The target is cytosolic 40S ribosomal protein Rps20 from Sordariales: MSGYNKEKEFGEAPKVHKIRITLSSRKVQALEKVCSELLERAKSKDLKAKGPVRLPTKTLKIMTRKTPCGEGSKTWDLYEMRIHKRLIDLTAPTEVVKQIIINIEAGVEVEVTIAA

The starting antibody Fv, numbered sequentially along its heavy (H:) and light (L:) chains, is: VH: EVQLQESGPSLVKPSQTLSLTCSVTGDSDTDSNSSWIRKFPGNKLEYMGYIASSGRAYYHPSLKSRISITRDTSKNQYYLQLNSVTTEDTATYYCARSGMKYWGQGTSVTVSS VL: DIVLTQSPATLSVTPGDSVSLSCRASQSVDLLIHWYQQKSHESPRLLIKYQTLKQSGIPSRFSGSGSGTDFTLSINSVETEDFGMYFCQQDFFDTYTFGGGTKLEIK

Predicted complex (target, then binder):
Amino acid sequence: MSGYNKEKEFGEAPKVHKIRITLSSRKVQALEKVCSELLERAKSKDLKAKGPVRLPTKTLKIMTRKTPCGEGSKTWDLYEMRIHKRLIDLTAPTEVVKQIIINIEAGVEVEVTIAA
Amino acid sequence: EVQLQESGPSLVKPSQTLSLTCSVTGDSDTDSNSSWIRKFPGNKLEYMGYIASSGRAYYHPSLKSRISITRDTSKNQYYLQLNSVTTEDTATYYCARSGMKYWGQGTSVTVSS
Amino acid sequence: DIVLTQSPATLSVTPGDSVSLSCRASQSVDLLIHWYQQKSHESPRLLIKYQTLKQSGIPSRFSGSGSGTDFTLSINSVETEDFGMYFCQQDFFDTYTFGGGTKLEIK
Repeated sequence: MSGYNKEKEFGEAPKVHKIRITLSSRKVQALEKVCSELLERAKSKDLKAKGPVRLPTKTLKIMTRKTPCGEGSKTWDLYEMRIHKRLIDLTAPTEVVKQIIINIEAGVEVEVTIAA
Repeated sequence: EVQLQESGPSLVKPSQTLSLTCSVTGDSDTDSNSSWIRKFPGNKLEYMGYIASSGRAYYHPSLKSRISITRDTSKNQYYLQLNSVTTEDTATYYCARSGMKYWGQGTSVTVSS
Repeated sequence: DIVLTQSPATLSVTPGDSVSLSCRASQSVDLLIHWYQQKSHESPRLLIKYQTLKQSGIPSRFSGSGSGTDFTLSINSVETEDFGMYFCQQDFFDTYTFGGGTKLEIK
């Protein structure tokens, strides 16, 4: 009947979501370490976790001139950057995910997406 | 289903090493974390630590200098070693799995000369 | 270190009474609080995870509520099988801790 606002003031009951954590880094070793740590934390909290799933590595290529005036040889520098990606799927309240993704090693980017 | 059973000595002398074994049957989840918890006289519980499926262990800071948790996945067993015990280590010791969803029956250990 | 303080230490009731058991954290643990029941000569039994999520097979008379520091386990109409110890536990911080427990006993 009137369950309206019943639990509002004491924190609403947590809703469990399917959550996708996408991790990316230029450093494969750091990425693998972070993935392992996140999975271990999730399992220590008895969460259903899947992954890590390897995603296609993104390669960025940037070409620049070696000198602004271009005298002498007309040469270019090629800068190549590989961005490795992994994903981990969890079933948990979003508040729990915040605790899992703390203290992520520098150089690893984390994106959290809530799925149905 | 998943069942856990602790085994080991019920009496250990001070300064010795306490060694306990947790045997897992019902063979369901090799990826789960495995932990040790103890209950002191007076009904106080202490989480001692866990070993992850990767083999990495985490320990309560107060025990870090004298605890070791290891496993043998081929036997589906994991182990607790607690060095240099005192009478303060007298407790019932439990193994647990899957974030303490599954518990063993517990084994009573007395540290006494 | 995070401390979980449970009160009362002992709660004497008659079957049919409704009760509330308190767990207070010295720092916020968000919703990462869990409740266990331990009857005499048995192992702890997980009742509730994440403040409110009842585990499979747990009777509807059990419920959990709270905020980041103050948590409550409620039992509506206590049954004789409910007597025993109740513990809260947090895993928000890396050092997991238990509360001191509340003994629910028959009057």

All structures and binding outcomes described here are computed rather than measured.

## Trial 1: H:Gly99Ser

What does H:Gly99Ser do in CDR-H3, when the starting design, our first reference, has no reliable pose on the target? It makes a poorer predicted binder. The variant cannot be placed reliably either, so no contacts explain the loss.

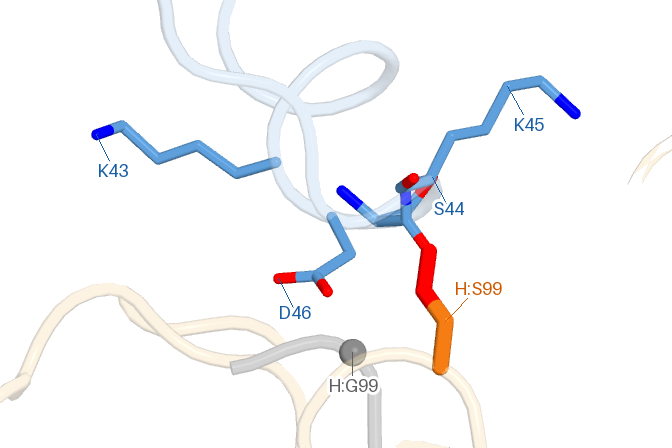
H:Gly99Ser is shown near target Ser44, Lys45 and Asp46, with the old residue gray, the new one orange and the target's residues blue. In every panel, a dashed line is a polar contact in that particular model; a bond that most other predictions lack is treated as absent in the text.

## Trial 2: L:Leu32Ser

Does it matter if L:Leu32Ser trades a hydrophobic CDR-L1 side chain for a small polar one? Predicted binding stays about the same, and the pose remains uncertain. The reference keeps its leucine.

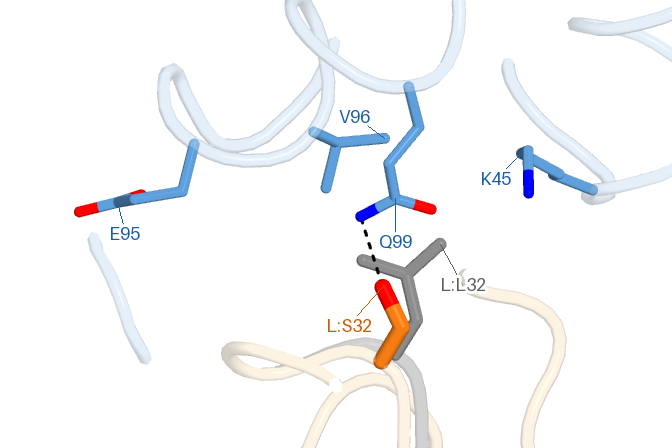
L:Leu32Ser appears with target Lys45, Glu95, Val96 and Gln99.

## Trial 3: H:Asn33Glu and H:Ala52Ser

What if H:Asn33Glu adds a charge to CDR-H1 while H:Ala52Ser adds a hydroxyl to CDR-H2? The result is a poorer predicted binder. With two mutations and no settled pose, neither can be singled out.

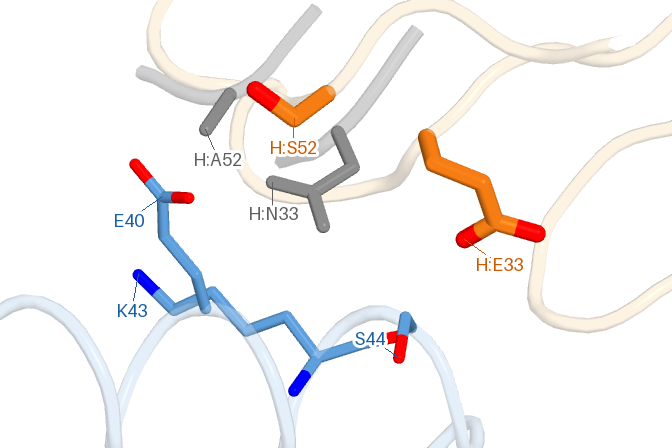
H:Asn33Glu and H:Ala52Ser are drawn with target Glu40, Lys43 and Ser44.

## Trial 4: H:Arg56Val

How does the design fare when H:Arg56Val replaces a long, positive CDR-H2 side chain with a short, branched one? It becomes a poorer predicted binder. The lost charge may matter, but neither design has a pose firm enough to show this.

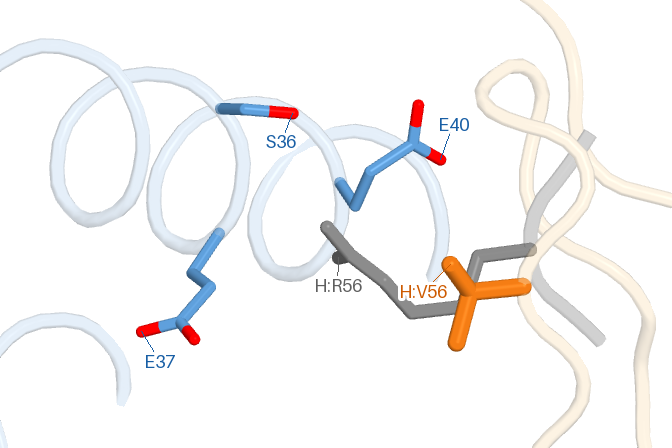
H:Arg56Val is shown with target Ser36, Glu37 and Glu40.

## Trial 5: H:Asp31Asn and L:Phe92Ile

What comes of removing a CDR-H1 charge with H:Asp31Asn and a CDR-L3 ring with L:Phe92Ile? The prediction hardly moves. Contacts are still unresolved, and neither mutation is kept.

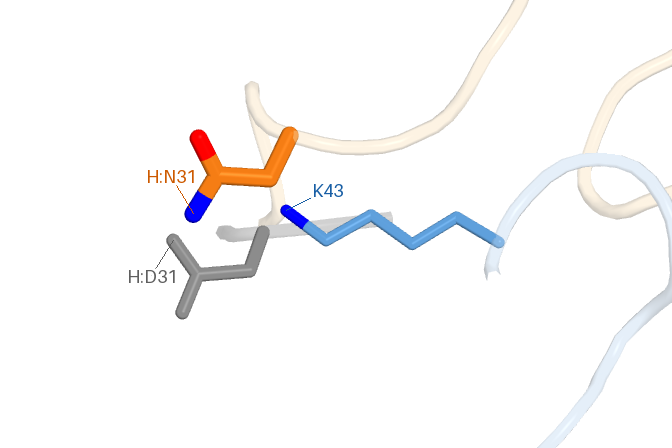
H:Asp31Asn appears with target Lys43.

## Trial 6: CDR-H3, CDR-L3 and the framework

How do H:Gly99Asp in CDR-H3, L:Lys49Gln in the framework, and L:Phe92Val and L:Tyr96Phe in CDR-L3 act together? They yield a poorer predicted binder. The set makes the antibody more negative, but without a dependable pose the cause is unknown.

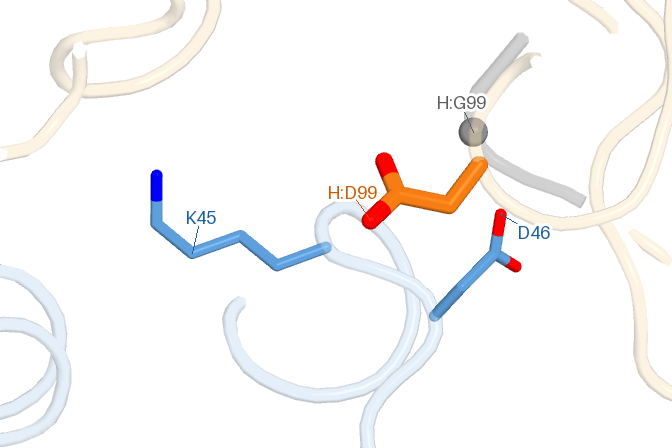
H:Gly99Asp is shown with target Lys45 and Asp46, the old binder overlaid on the new pose.

## Trial 7: H:Asn33Ile

What happens when H:Asn33Ile swaps a CDR-H1 amide for a hydrophobic group? This variant is a poorer predicted binder, so the start remains the reference. Taken with trial 3, it suggests a preference for a small, neutral polar residue here, though no contacts confirm that.

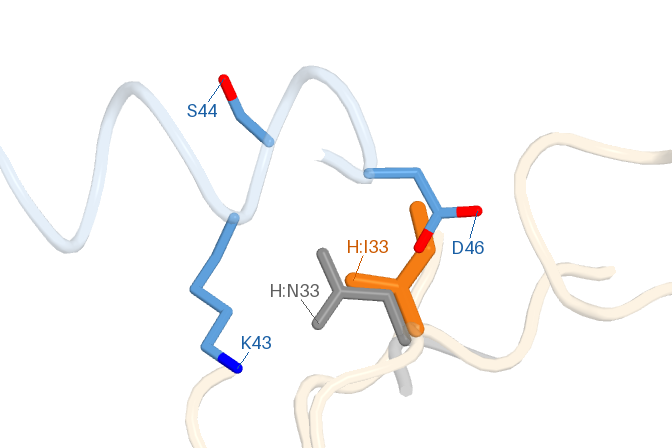
H:Asn33Ile appears with target Lys43, Ser44 and Asp46, the old binder overlaid on the new pose.

## Trial 8: L:Val29Ile

What does one extra carbon, added to CDR-L1 by L:Val29Ile, do? It gives a better predicted binder, which becomes the reference. The antibody now takes a well-defined pose, yet L:Ile29 makes no consistent contact with the target. The effect is probably indirect, perhaps through firmer packing beneath the loop.

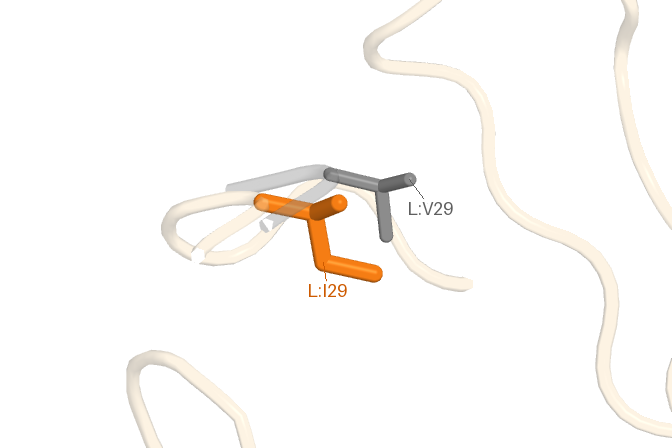
L:Val29Ile is shown with no target residue near enough to draw.

## Trial 9: L:Leu32Gly and L:Phe92Trp

In the reference, L:Leu32 rests against target Val96 and Gln99, and L:Phe92 also meets Gln99. What follows from shrinking one and enlarging the other with L:Leu32Gly and L:Phe92Trp? The pair makes a poorer predicted binder, and the pose becomes uncertain again. Glycine may give up useful packing, or tryptophan may crowd the site.

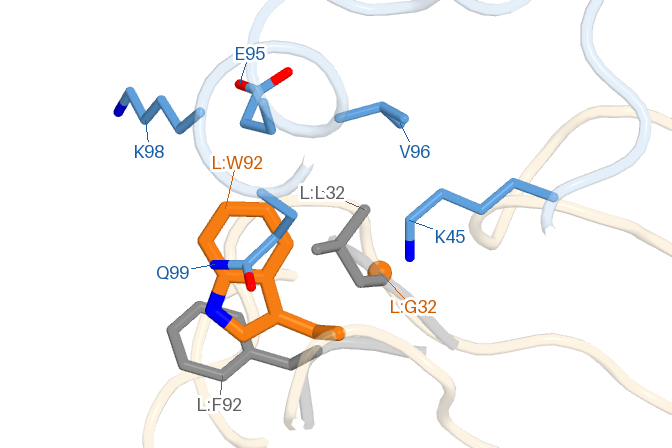
L:Phe92Trp and L:Leu32Gly are laid onto the earlier pose, near target Lys45, Val96 and Gln99.

## Trial 10: CDR-H1, CDR-H2 and CDR-L3

H:Asn33 lies against target Lys43 and Ser44, and H:Ser54 hydrogen-bonds to Glu40. L:Asp91 holds target Lys45 by a salt bridge and a backbone hydrogen bond, while L:Tyr96 grazes Ser44. How do H:Asn33Asp, H:Ser54Phe, L:Asp91Pro and L:Tyr96Ile fare together?

They produce a far poorer predicted binder with no reliable pose. Proline cannot keep the salt bridge, nor phenylalanine the side-chain hydrogen bond, but any of the four mutations could contribute.

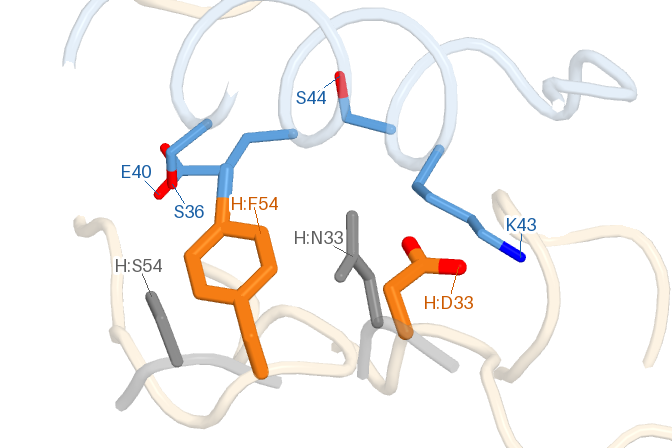
H:Asn33Asp and H:Ser54Phe are drawn with target Glu40, Lys43 and Ser44.

## Trial 11: H:Ser54Leu

What if H:Ser54Leu alone removes the hydroxyl that bonds to target Glu40? Predicted binding is about level, and the reference stands.

Leucine settles against Glu40 in a shifted pose. L:Phe93 gains contacts with target Lys98 and Gln99, while H:Arg56 loses its salt bridge to Glu40 and L:Leu32 leaves Val96. The gains and losses may cancel.

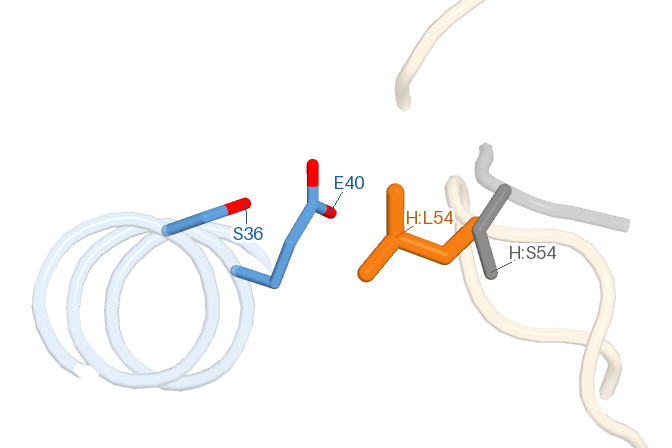
H:Ser54Leu appears with target Ser36 and Glu40, the old binder overlaid on the new pose.

## Trial 12: H:Ser98His and L:Asp30Ser

H:Ser98 in CDR-H3 just reaches target Asp46, and L:Asp30 in CDR-L1 has no regular partner. What do H:Ser98His and L:Asp30Ser bring? The design is a better predicted binder, and both are carried forward.

The histidine still only brushes Asp46, and the serine skims target Glu95. Elsewhere, hydrogen bonds form from the L:Phe92 backbone to Gln99 and from L:Tyr96 to Ser44, while H:Lys101 loses its salt bridge to Asp46. The benefit may lie in this rearrangement, but neither mutation can be credited alone.

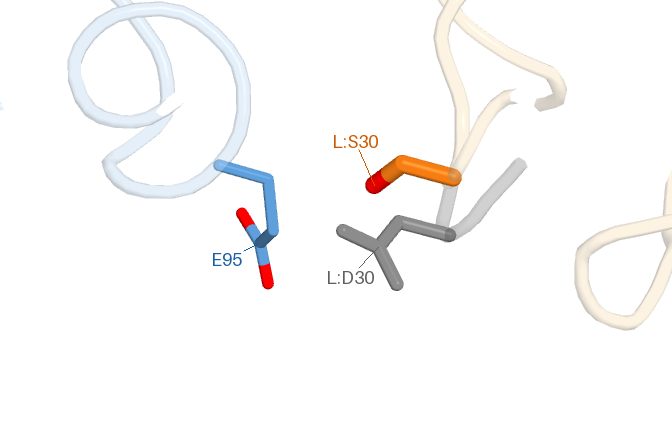
L:Asp30Ser is shown with target Glu95.

## Trial 13: H:Gly99Ala

H:Gly99 lightly touches target Ser44 and Asp46. What does a methyl group from H:Gly99Ala change? Predicted binding is much the same, so glycine stays. Alanine fits against Lys45 and Asp46, but H:Tyr50 loses its packing with Ser44, possibly offsetting the gain.

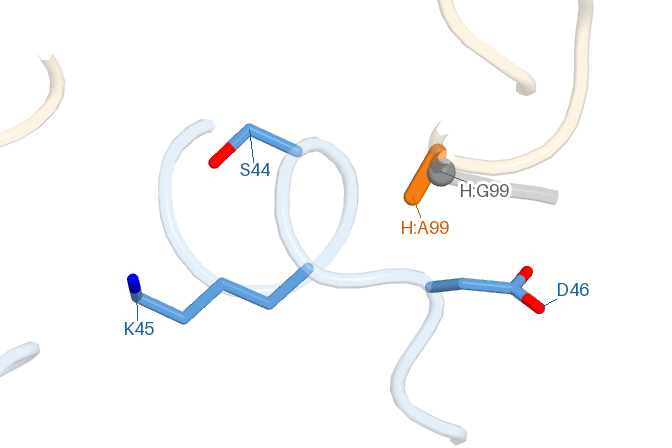
H:Gly99Ala appears with target Ser44, Lys45 and Asp46.

## Trial 14: H:Lys101Arg

H:Lys101 in CDR-H3 now has no lasting target contact. Does H:Lys101Arg, which keeps the charge, make a difference? It makes a better predicted binder and the new reference.

Arginine lies against target Asp46 and restores the salt bridge, while H:Asn33 and L:Tyr96 gain packing with Ser44. Its longer reach and broad guanidinium group probably engage the carboxylate more readily than lysine does.

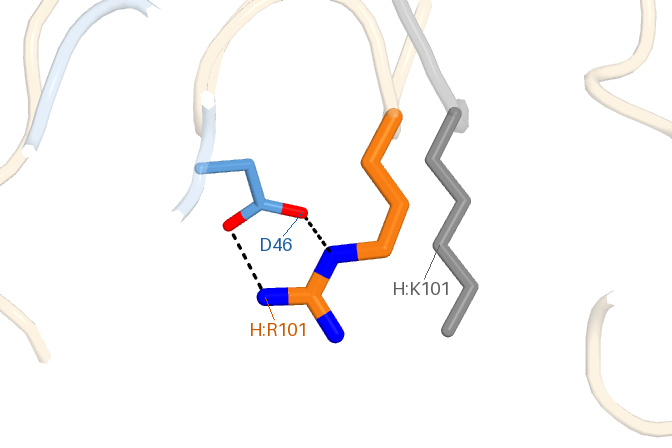
H:Lys101Arg is drawn with target Asp46.

## Trial 15: H:Ser32Gly and H:Ala52Asp

H:Ser32 in CDR-H1 lacks a stable target contact, whereas H:Ala52 sits against target Glu40. What results from H:Ser32Gly with H:Ala52Asp? The variant roughly matches the reference in predicted binding and is set aside.

Glycine grazes target Lys43, and aspartate brings a like charge close to Glu40. As the pose shifts, H:Ser53 hydrogen-bonds to Glu40 and the H:Thr30 backbone to Lys43, but H:Ser54 and H:Arg56 lose their bonds to Glu40. The exchange appears about even.

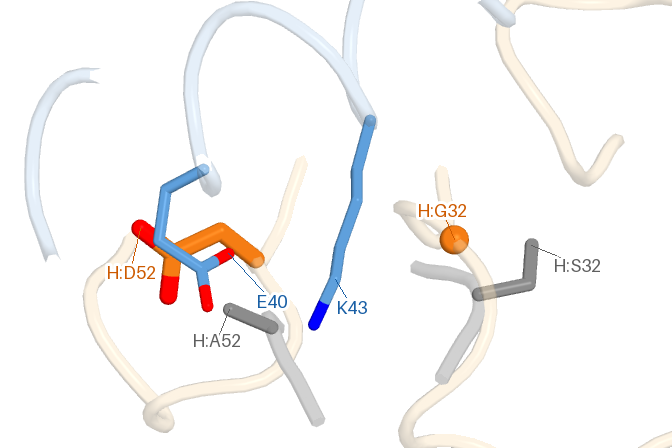
H:Ala52Asp and H:Ser32Gly are shown with target Glu40 and Lys43.

## Trial 16: H:Gly99Asn

With H:Gly99 just in reach of target Lys43, Ser44 and Asp46, how does H:Gly99Asn fare? It is a far poorer predicted binder.

Asparagine hydrogen-bonds to the Ser44 backbone and presses against Ser44, Lys45 and Asp46. However, packing is lost between H:Asn33 and Ser44, H:Arg101 and Asp46, and L:Leu32 and Val96. Since alanine is tolerated and serine is not, the site probably has little room for a larger, polar group.

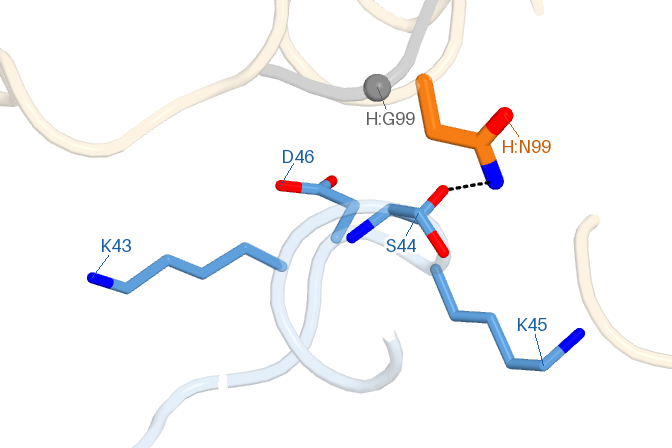
H:Gly99Asn appears with target Lys43, Ser44, Lys45 and Asp46.

## Trial 17: Positions 32 and 52 of both chains

L:Leu32 contacts target Val96 and Gln99, L:Thr52 in CDR-L2 brushes Gly11, H:Ala52 meets Glu40, and H:Ser32 has no steady partner. What if L:Leu32Phe and L:Thr52Ala join H:Ser32Gly and H:Ala52Asp? Together they give a better predicted binder, and all four are kept.

The phenylalanine spans target Lys45, Glu95, Val96 and Gln99, and L:Ala52 rests on Ala13, though L:Phe92 loses its packing with Gln99. The heavy chain trades bonds as in trial 15. Because the heavy pair alone changes little, the gain likely depends on the light pair and its added packing, though no trial separates those two mutations.

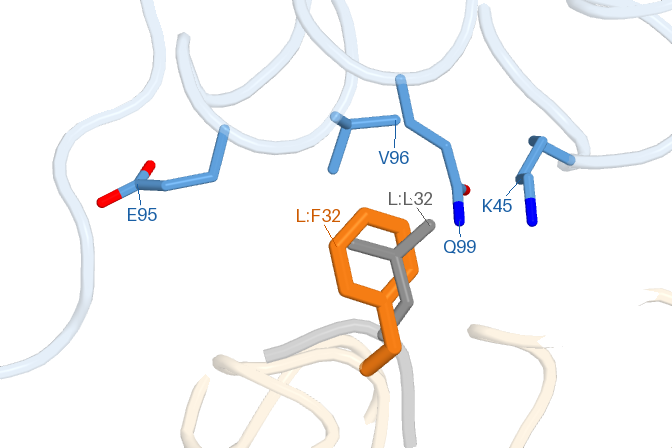
L:Leu32Phe is drawn with target Lys45, Glu95, Val96 and Gln99.

## What the predictions favor

The best design comes from trial 17 and is a far better predicted binder than the start. It carries H:Ser32Gly, H:Ala52Asp, H:Ser98His, H:Lys101Arg, L:Val29Ile, L:Asp30Ser, L:Leu32Phe and L:Thr52Ala.

Its sequence is: VH: EVQLQESGPSLVKPSQTLSLTCSVTGDSDTDGNSSWIRKFPGNKLEYMGYIDSSGRAYYHPSLKSRISITRDTSKNQYYLQLNSVTTEDTATYYCARHGMRYWGQGTSVTVSS VL: DIVLTQSPATLSVTPGDSVSLSCRASQSISLFIHWYQQKSHESPRLLIKYQALKQSGIPSRFSGSGSGTDFTLSINSVETEDFGMYFCQQDFFDTYTFGGGTKLEIK

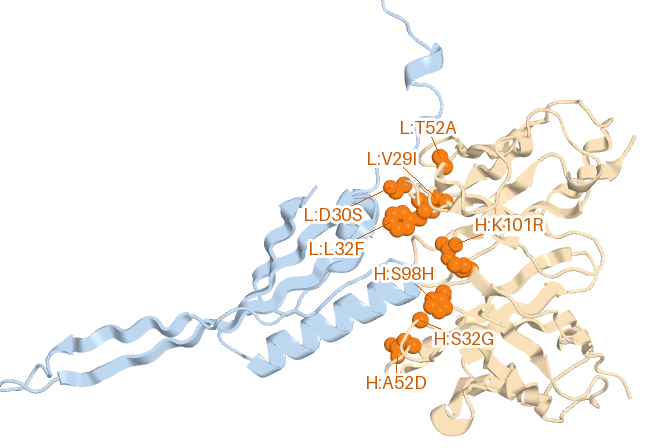
The final complex shows the target in pale blue and the binder in pale orange, with side chains that differ from the start as orange spheres.

The predictions favor complementary charges at target Lys45 and Asp46, supplied by L:Asp91 and H:Arg101. Nearby, H:Asn33 and H:Tyr50 cover Ser44, while the small polar H:Ser53 bonds to Glu40 and, along with the H:Thr30 backbone, to Lys43.

They also favor nonpolar packing from the light chain. Aromatic L:Phe32 and L:Tyr50 meet target Val96, and L:Leu31, L:Ala52 and L:Leu53 cover Ala13, Pro14 and Val16. The L:Phe92 backbone bonds to Gln99, and L:Ile29 helps without a steady contact of its own.

The predictions argue against anything larger or more polar than alanine at H:Gly99, and against isoleucine at H:Asn33 or valine at H:Arg56. Acidic replacements for H:Asn33, glycine at L:32 and proline at L:91 also deserve caution, although each appears only alongside other mutations.